The starting design is an 89-residue minibinder modelled against a bacterial thioesterase. Every structure and every claim about binding here comes from computational prediction, not measurement.

Target sequence: MLTQNIMPRFSETDALGHINNNTYGVWFEAAREPIYKLFLPNLNIKKWCLVMAHSSNDFLKEVFWGEEVIVKTAVSKIGNSSFELKHAVYQKGVLCTSSKTVLIHYDFDSKIAIKIPDNIKAKLEEHIFTDNWDLKI

Starting binder: MRVRALAKFRFNGEEYRAIVTATRERKDDGSLKQSIDFEIIDGPSALPYIPDYISQYILSALFDSREPVVRADFPNGLSIELEVISVED

Predicted complex (target, then binder):
Amino acid sequence: MLTQNIMPRFSETDALGHINNNTYGVWFEAAREPIYKLFLPNLNIKKWCLVMAHSSNDFLKEVFWGEEVIVKTAVSKIGNSSFELKHAVYQKGVLCTSSKTVLIHYDFDSKIAIKIPDNIKAKLEEHIFTDNWDLKI
Amino acid sequence: MRVRALAKFRFNGEEYRAIVTATRERKDDGSLKQSIDFEIIDGPSALPYIPDYISQYILSALFDSREPVVRADFPNGLSIELEVISVED
Repeated sequence: MLTQNIMPRFSETDALGHINNNTYGVWFEAAREPIYKLFLPNLNIKKWCLVMAHSSNDFLKEVFWGEEVIVKTAVSKIGNSSFELKHAVYQKGVLCTSSKTVLIHYDFDSKIAIKIPDNIKAKLEEHIFTDNWDLKI
Repeated sequence: MRVRALAKFRFNGEEYRAIVTATRERKDDGSLKQSIDFEIIDGPSALPYIPDYISQYILSALFDSREPVVRADFPNGLSIELEVISVED
């Protein structure tokens, strides 16, 4: 399981002081970087090989500026060419947001889904977590 | 609420067509759940990678702005045009 600490910025809030939903996308994108590096060690955008098929978010509690957040990232499913990641955002130990994203290993030159190599699949398996997120940590 | 849209994505001189299905549910406790699915229907064979901030932009445009047509250009070189084809409560 991957863990990142993020300090929300004032510019990431809406008029009510809550973190904008668009900010979660930025946080989750950054949280996936260690997973992206399994496929692209140098993060070469010209060799990009992942396609998003699905994204969902459950916004349970508001996240505020001024307090650190913890973003957890785990693998919930591994298929032949696809895998599912899930994220949790905690603030002050409380689960505020959960997310799921389905990604497909894809060759943009030949335009087909391709098998996840066994060595990458083994590394994804190191982050397996299929239970529900704890409501508090 | 469920919204379906016919989408055109342009990236690196290529055009991709897809059905975008977006959902939003406000639960009784005030929490919000939303999702977006991309189903390619024609084009070079697959969608380009769509970063989360673009997915969130689409969701906001479909559910908050409620525009029947959404057009945008993004810094990563992706352009989108979505036309709403159905809305279900």

The binder lays its third strand along a target strand, with binder Leu32, Gln34, Ile36 and Phe38 making backbone hydrogen bonds to target Phe59, Asn57, Ser55 and Ala53, respectively. Its first helix reaches target Tyr106 and Lys111, and Asp52 in its second helix forms a salt bridge with target Arg32. All mutations are in the binder, and each variant is built on and compared with the incumbent, the leading design at that point.

## Variant 1: position 32

p.Leu32Tyr leaves predicted binding essentially unchanged. Tyrosine keeps leucine's backbone pairing and packing with target Phe59 and adds a hydrogen bond to target Asn21. That bond may only repay the cost of taking polar groups out of water. The starting design stays.

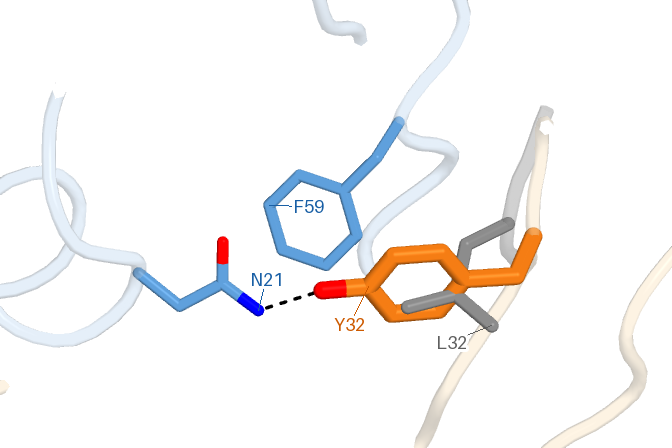
p.Leu32Tyr beside target Asn21 and Phe59, with the old side chain gray, the new one orange and target residues blue. Throughout, dashed lines are the polar contacts of just the one model drawn; some don't hold up in repeat predictions, and the text doesn't count them.

## Variant 2: positions 32 and 46

A quick pass on p.Leu32Tyr/p.Ala46Leu: it seems binding-neutral in the model. Tyr32 behaves as before, while Leu46 keeps alanine's contact with target Tyr106 and adds a backbone hydrogen bond to it. Neither mutation is kept.

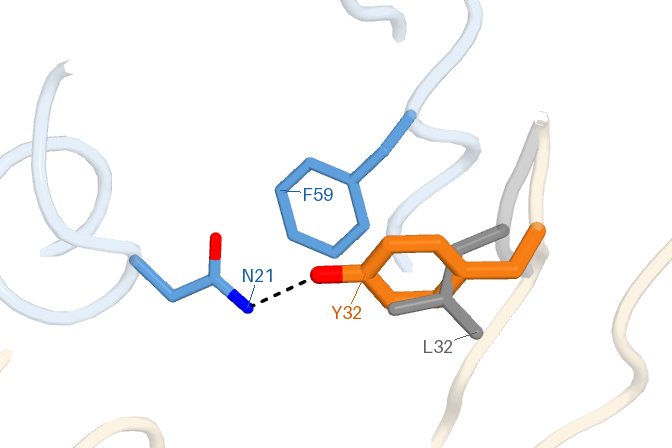
p.Leu32Tyr with target Asn21 and Phe59.

## Variant 3: position 51

With p.Pro51Lys, predicted binding improves. The loop proline only grazes target Glu29, whereas lysine lies against it. No salt bridge appears, but a positive charge plausibly suits a spot where target Glu29 and binder Asp52 are close together. This becomes the incumbent.

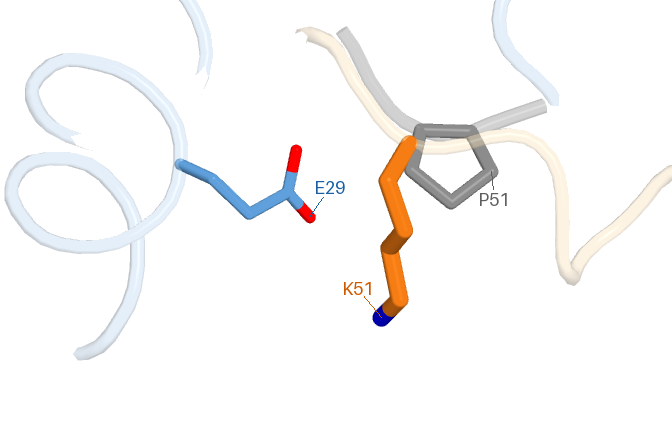
p.Pro51Lys with target Glu29.

## Variant 4: position 56

The bottom line on p.Gln56Met is poorer predicted binding. Glutamine in the second helix rests against target Asn22; methionine meets target Asn21 and Phe59 instead, with the binder in a different pose. A polar side chain may hold the original arrangement better, and Gln56 stays.

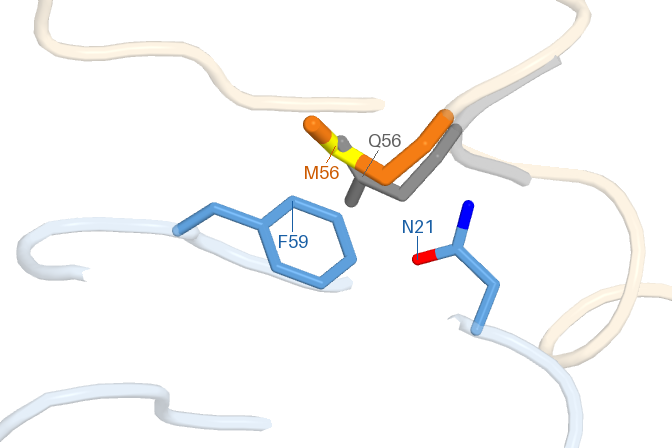
p.Gln56Met with target Asn21 and Phe59, the old binder laid onto the new pose.

## Variant 5: positions 38 and 53

In the screen, p.Phe38Trp/p.Tyr53Arg is predicted to weaken binding. Tyr53 only brushes target Asn22, while arginine contacts target Asn22 and Gly25 and forms a salt bridge with Glu29. But the pose changes, and Trp38 pairs with target Ser55 rather than Ala53. The altered strand register may outweigh the new bridge, and both mutations are dropped.

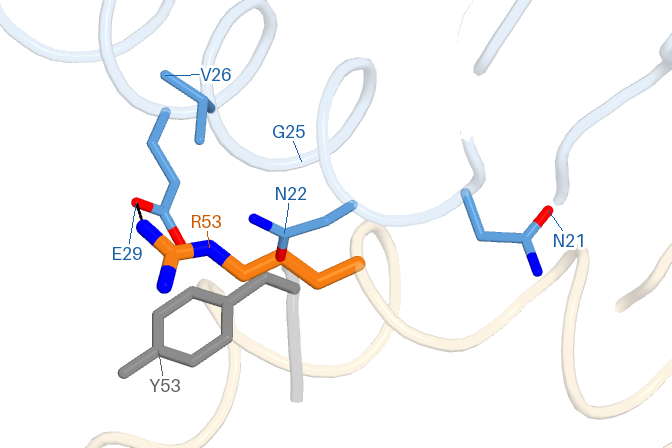
p.Tyr53Arg with target Asn21, Asn22, Gly25, Val26 and Glu29.

## Variant 6: positions 31 and 34

p.Ser31Val/p.Gln34Thr sharply weakens predicted binding. In the incumbent, Ser31 touches target Leu60, and Gln34 pairs with target Asn57 while leaning on Phe59. The variant cannot be placed reliably, so there are no new contacts to explain the loss. It is discarded.

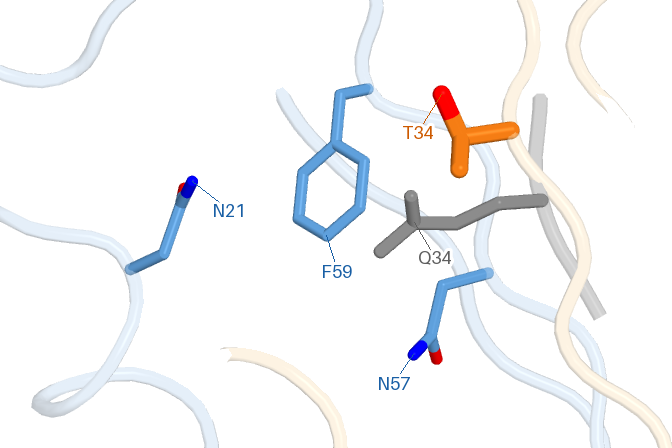
p.Gln34Thr with target Asn21, Asn57 and Phe59.

## Variant 7: positions 34 and 44

At a glance, p.Gln34Val/p.Pro44Met seems to hurt modelled binding badly. Val34 retains glutamine's contacts with target Asn57 and Phe59, and position 44 trades a faint touch on target Lys111 for one on Phe108. The pose shifts, but these contacts hardly explain so large a drop. The incumbent stands.

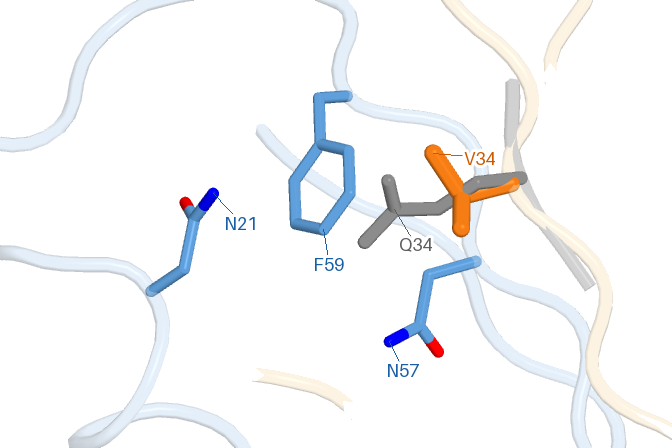
p.Gln34Val with target Asn21, Asn57 and Phe59.

## Variant 8: positions 34 and 52

For p.Gln34Tyr/p.Asp52Glu, predicted binding worsens greatly. Tyr34 keeps the contacts with target Asn57 and Phe59, but binder Leu32 loses its packing against that phenylalanine, perhaps through crowding. Glu52 retains the bridge to target Arg32 and reaches Phe28, yet loses the backbone hydrogen bond to Glu29. Either mutation could be responsible, and neither is kept.

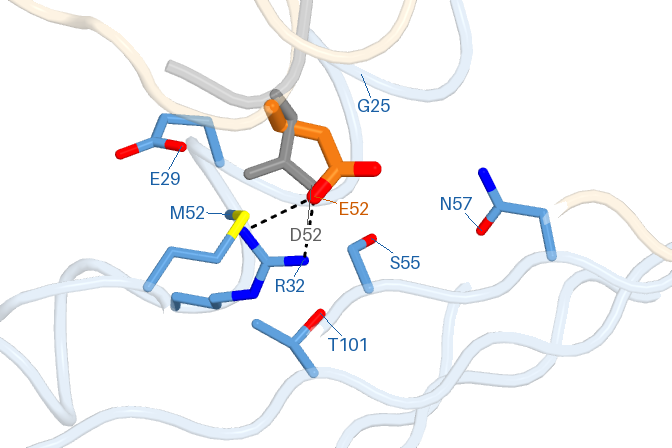
p.Asp52Glu with nearby target residues, including Gly25, Glu29 and Arg32.

## Variant 9: positions 40 and 44

The verdict on p.Ile40Met/p.Pro44Glu is that predicted binding is about the same. Position 40 makes no lasting target contact as either residue, and Glu44 gives up only proline's marginal contact with target Lys111. Little changes at the interface, and the incumbent remains.

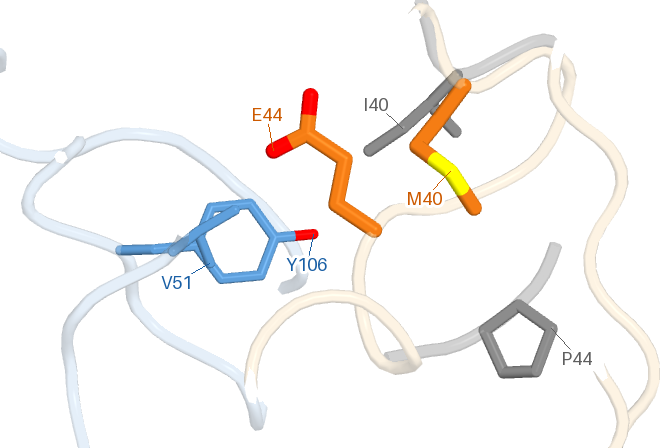
p.Pro44Glu and p.Ile40Met with target Val51 and Tyr106, the old binder laid onto the new pose.

## Variant 10: positions 38 and 52

The calculations predict that p.Phe38Tyr/p.Asp52Thr weakens binding severely. No trustworthy placement emerges. Threonine cannot reproduce aspartate's salt bridge with target Arg32, and tyrosine adds a hydroxyl to the residue that pairs with target Ala53. Their effects cannot be separated, and both are dropped.

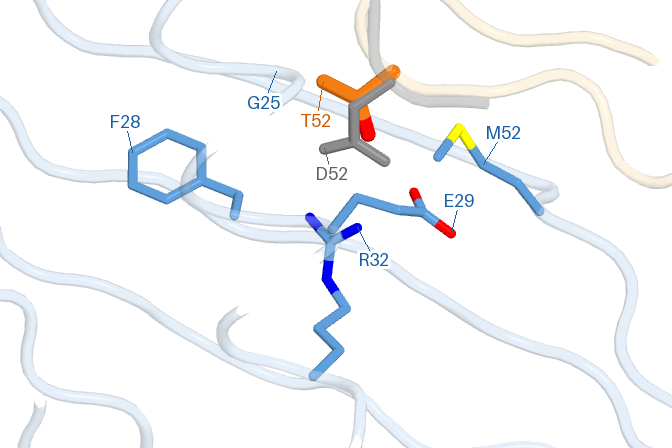
p.Asp52Thr near target Gly25, Glu29 and Arg32, the variant laid onto the earlier design's pose.

## Variant 11: positions 33 and 34

p.Lys33Thr/p.Gln34Glu leaves expected binding much as it was. Thr33 hydrogen-bonds to target Asp58, where lysine simply rested, and Glu34 preserves the contacts with target Asn57 and Phe59. Glutamate has nearly glutamine's shape, which may explain why it is tolerated. The incumbent stays.

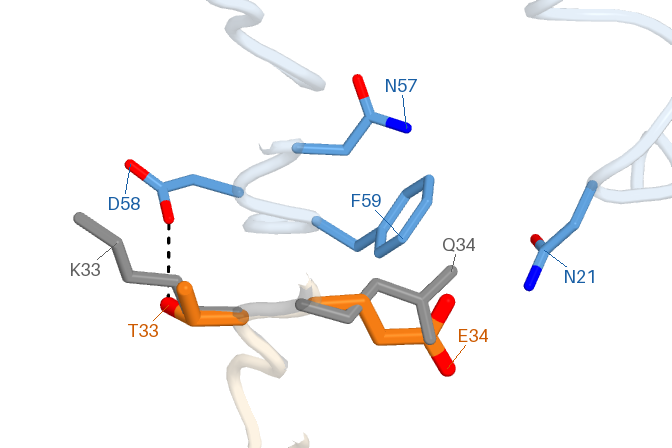
p.Gln34Glu and p.Lys33Thr with target Asn21, Asn57, Asp58 and Phe59.

## Variant 12: positions 27 and 48

On a quick look, p.Lys27Arg/p.Pro48Leu seems to help predicted binding. On the second strand, Arg27 restores a salt bridge to target Asp58 that lysine made at the start but no longer holds steadily. In the first helix, Leu48 settles against target Phe108, which proline only skimmed. Binder Phe38 gains contact with target Met52, while binder Gln34 loses contact with target Phe59. Either mutation could contribute, and both enter the incumbent.

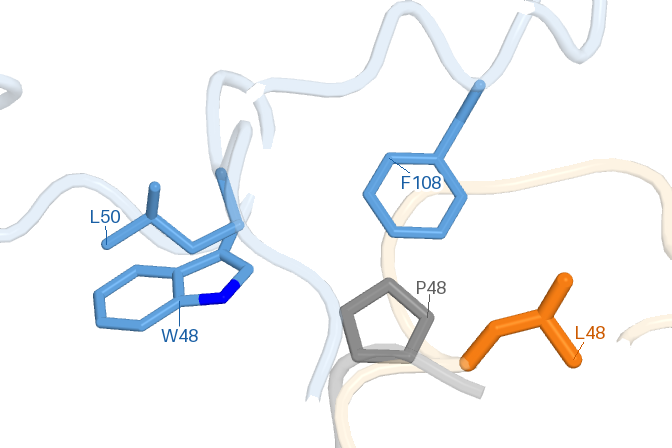
p.Pro48Leu with target Trp48, Leu50 and Phe108.

## Variant 13: position 43

With p.Gly43Asp, predicted binding worsens. The loop glycine grazes target Lys111, but aspartate finds no steady partner. The strand slips by two residues, so binder Gln34 pairs with target Phe59 and binder Ile36 with target Asn57, and the bridge from binder Arg27 to target Asp58 breaks. The slip probably accounts for the loss, and the variant is set aside.

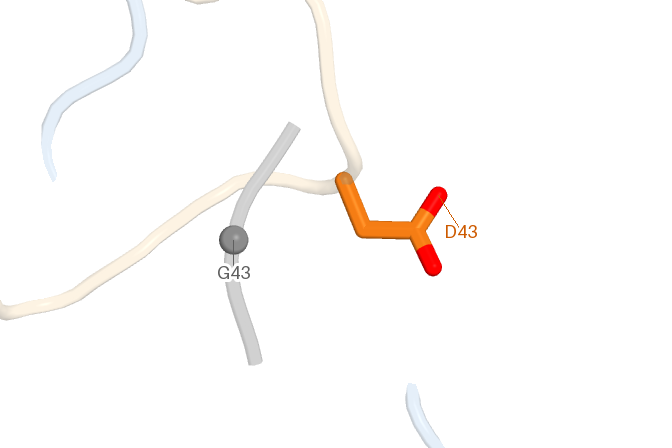
p.Gly43Asp, with the old binder laid onto the new pose and no target residue close enough to draw.

## Variant 14: positions 43 and 55

The bottom line on p.Gly43Asp/p.Ser55Ala is improved predicted binding. Asp43 now lies against target Lys111 and forms a salt bridge with it. Binder Ala55 lightly touches target Met52, where serine had no regular contact. Since Asp43 alone was unfavorable, alanine makes the difference in this background, perhaps by steadying the second helix. Both are carried forward.

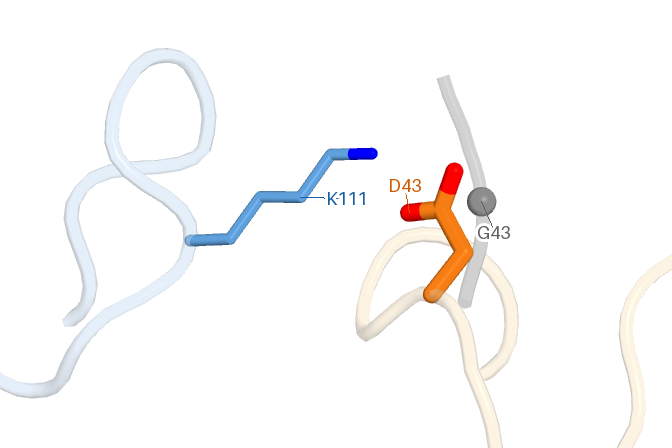
p.Gly43Asp with target Lys111.

## Variant 15: position 44

In the screen, p.Pro44Trp is predicted to strengthen binding. Proline in this incumbent contacts target Tyr106 and Lys111; tryptophan spreads across target Val51, Ile104 and Tyr106. Its broad ring probably buries more of this hydrophobic patch, and the variant becomes the incumbent.

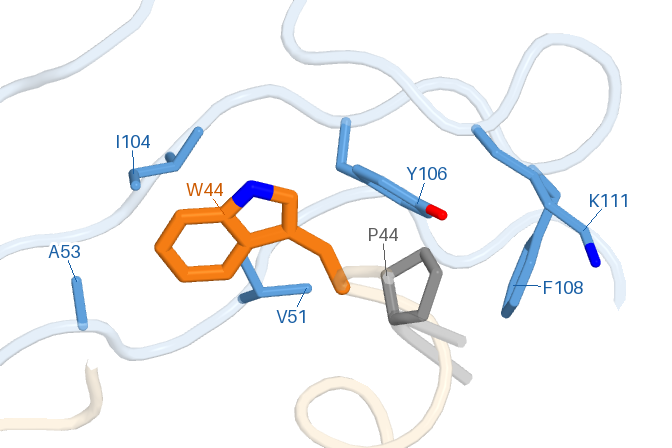
p.Pro44Trp with nearby target residues, including Val51, Ile104 and Tyr106.

## Variant 16: positions 32 and 45

p.Leu32Tyr/p.Ser45Arg leaves predicted binding roughly unchanged. Tyr32 again adds a hydrogen bond to target Asn21. Arg45 exchanges serine's hydrogen bonds with target Tyr106 for packing against Phe108, and brings its positive charge near target Lys111. Gains and costs may cancel, and neither mutation is kept.

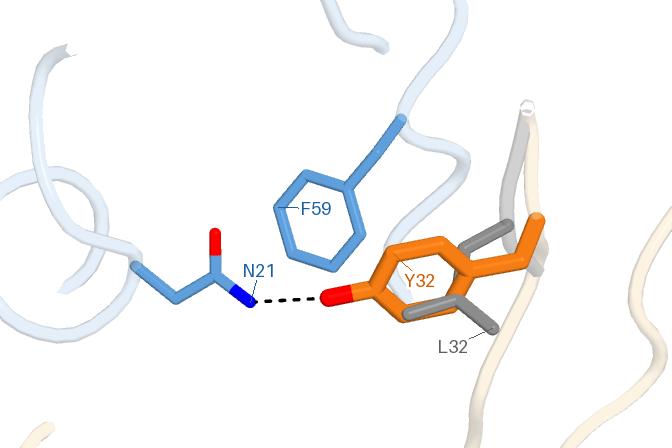
p.Leu32Tyr with target Asn21 and Phe59.

## Variant 17: positions 27 and 51

A quick pass on p.Arg27Glu/p.Lys51Val: it seems to hurt binding in the model. Glu27 loses the salt bridge to target Asp58, whose charge it now shares. Binder Val51 sits against target Met52, where lysine lightly touched both Met52 and Glu29, and the pose changes. Removing two positive charges near acidic target residues is a plausible cause. The incumbent stands.

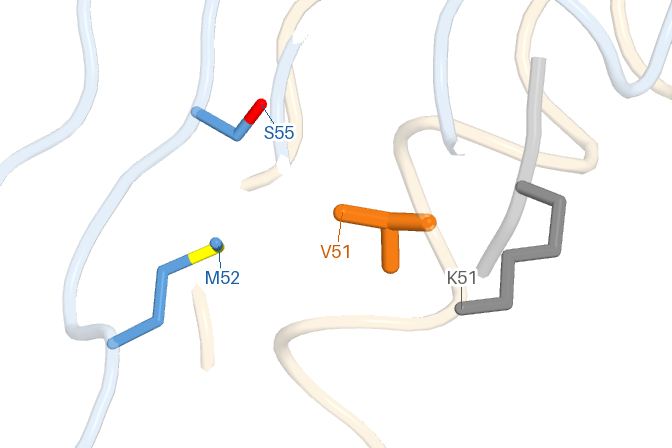
p.Lys51Val with target Met52 and Ser55, the old binder laid onto the new pose.

## Variant 18: positions 47 and 52

For p.Leu47Glu/p.Asp52Asn, predicted binding worsens. Glu47 leaves target Val51 for Lys46, and Asn52 replaces the salt bridge with hydrogen bonds to target Arg32 and Ser55. Binder Trp44 moves off target Val51, Ile104 and Tyr106 onto Phe108. New contacts from binder Phe38 to target Met52 and binder Ile40 to target Val51 apparently do not compensate, and both mutations are dropped.

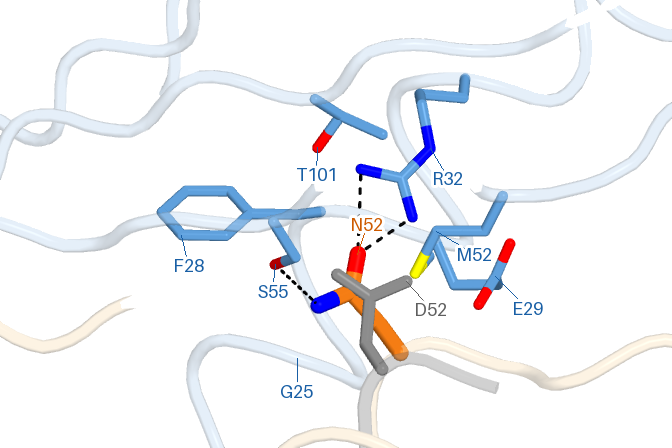
p.Asp52Asn with nearby target residues, including Glu29, Arg32 and Ser55.

## What the target wants

The best design is variant 15, carrying p.Lys27Arg/p.Gly43Asp/p.Pro44Trp/p.Pro48Leu/p.Pro51Lys/p.Ser55Ala. It is predicted to bind far better than the start, with a confidently modelled interface.

Final binder: MRVRALAKFRFNGEEYRAIVTATRERRDDGSLKQSIDFEIIDDWSALLYIKDYIAQYILSALFDSREPVVRADFPNGLSIELEVISVED

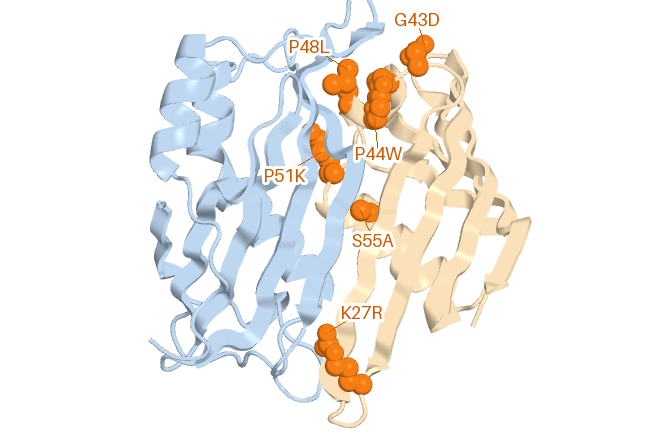
The whole final complex, with the target pale blue, the binder pale orange and side chains that differ from the start as orange spheres.

The predictions favor a binder whose residues 32 to 38 pair in the original register with target residues 59 to 53. Binder position 32 accepts leucine or tyrosine, and position 34 glutamine or glutamate. Variants with threonine, valine or tyrosine at 34, or a larger ring at 38, all fare worse, though each carries a second mutation.

Beside that strand, the models favor hydrophobic side chains on the first helix. Binder Trp44, Leu47 and Leu48 together cover target Trp48, Val51, Ile104, Tyr106 and Phe108. They also favor complementary charges: binder Arg27 at target Asp58, binder Lys51 near target Glu29, binder Asp52 at target Arg32, and binder Asp43 at target Lys111 when accompanied by binder Ala55.

The predictions argue against methionine at binder position 56 and, less cleanly because the mutations came in pairs, against replacing Asp52 or making positions 27 and 47 acidic. Above all, they favor keeping the pose, since every variant described here as moving it has weaker predicted binding, whatever contacts it gains.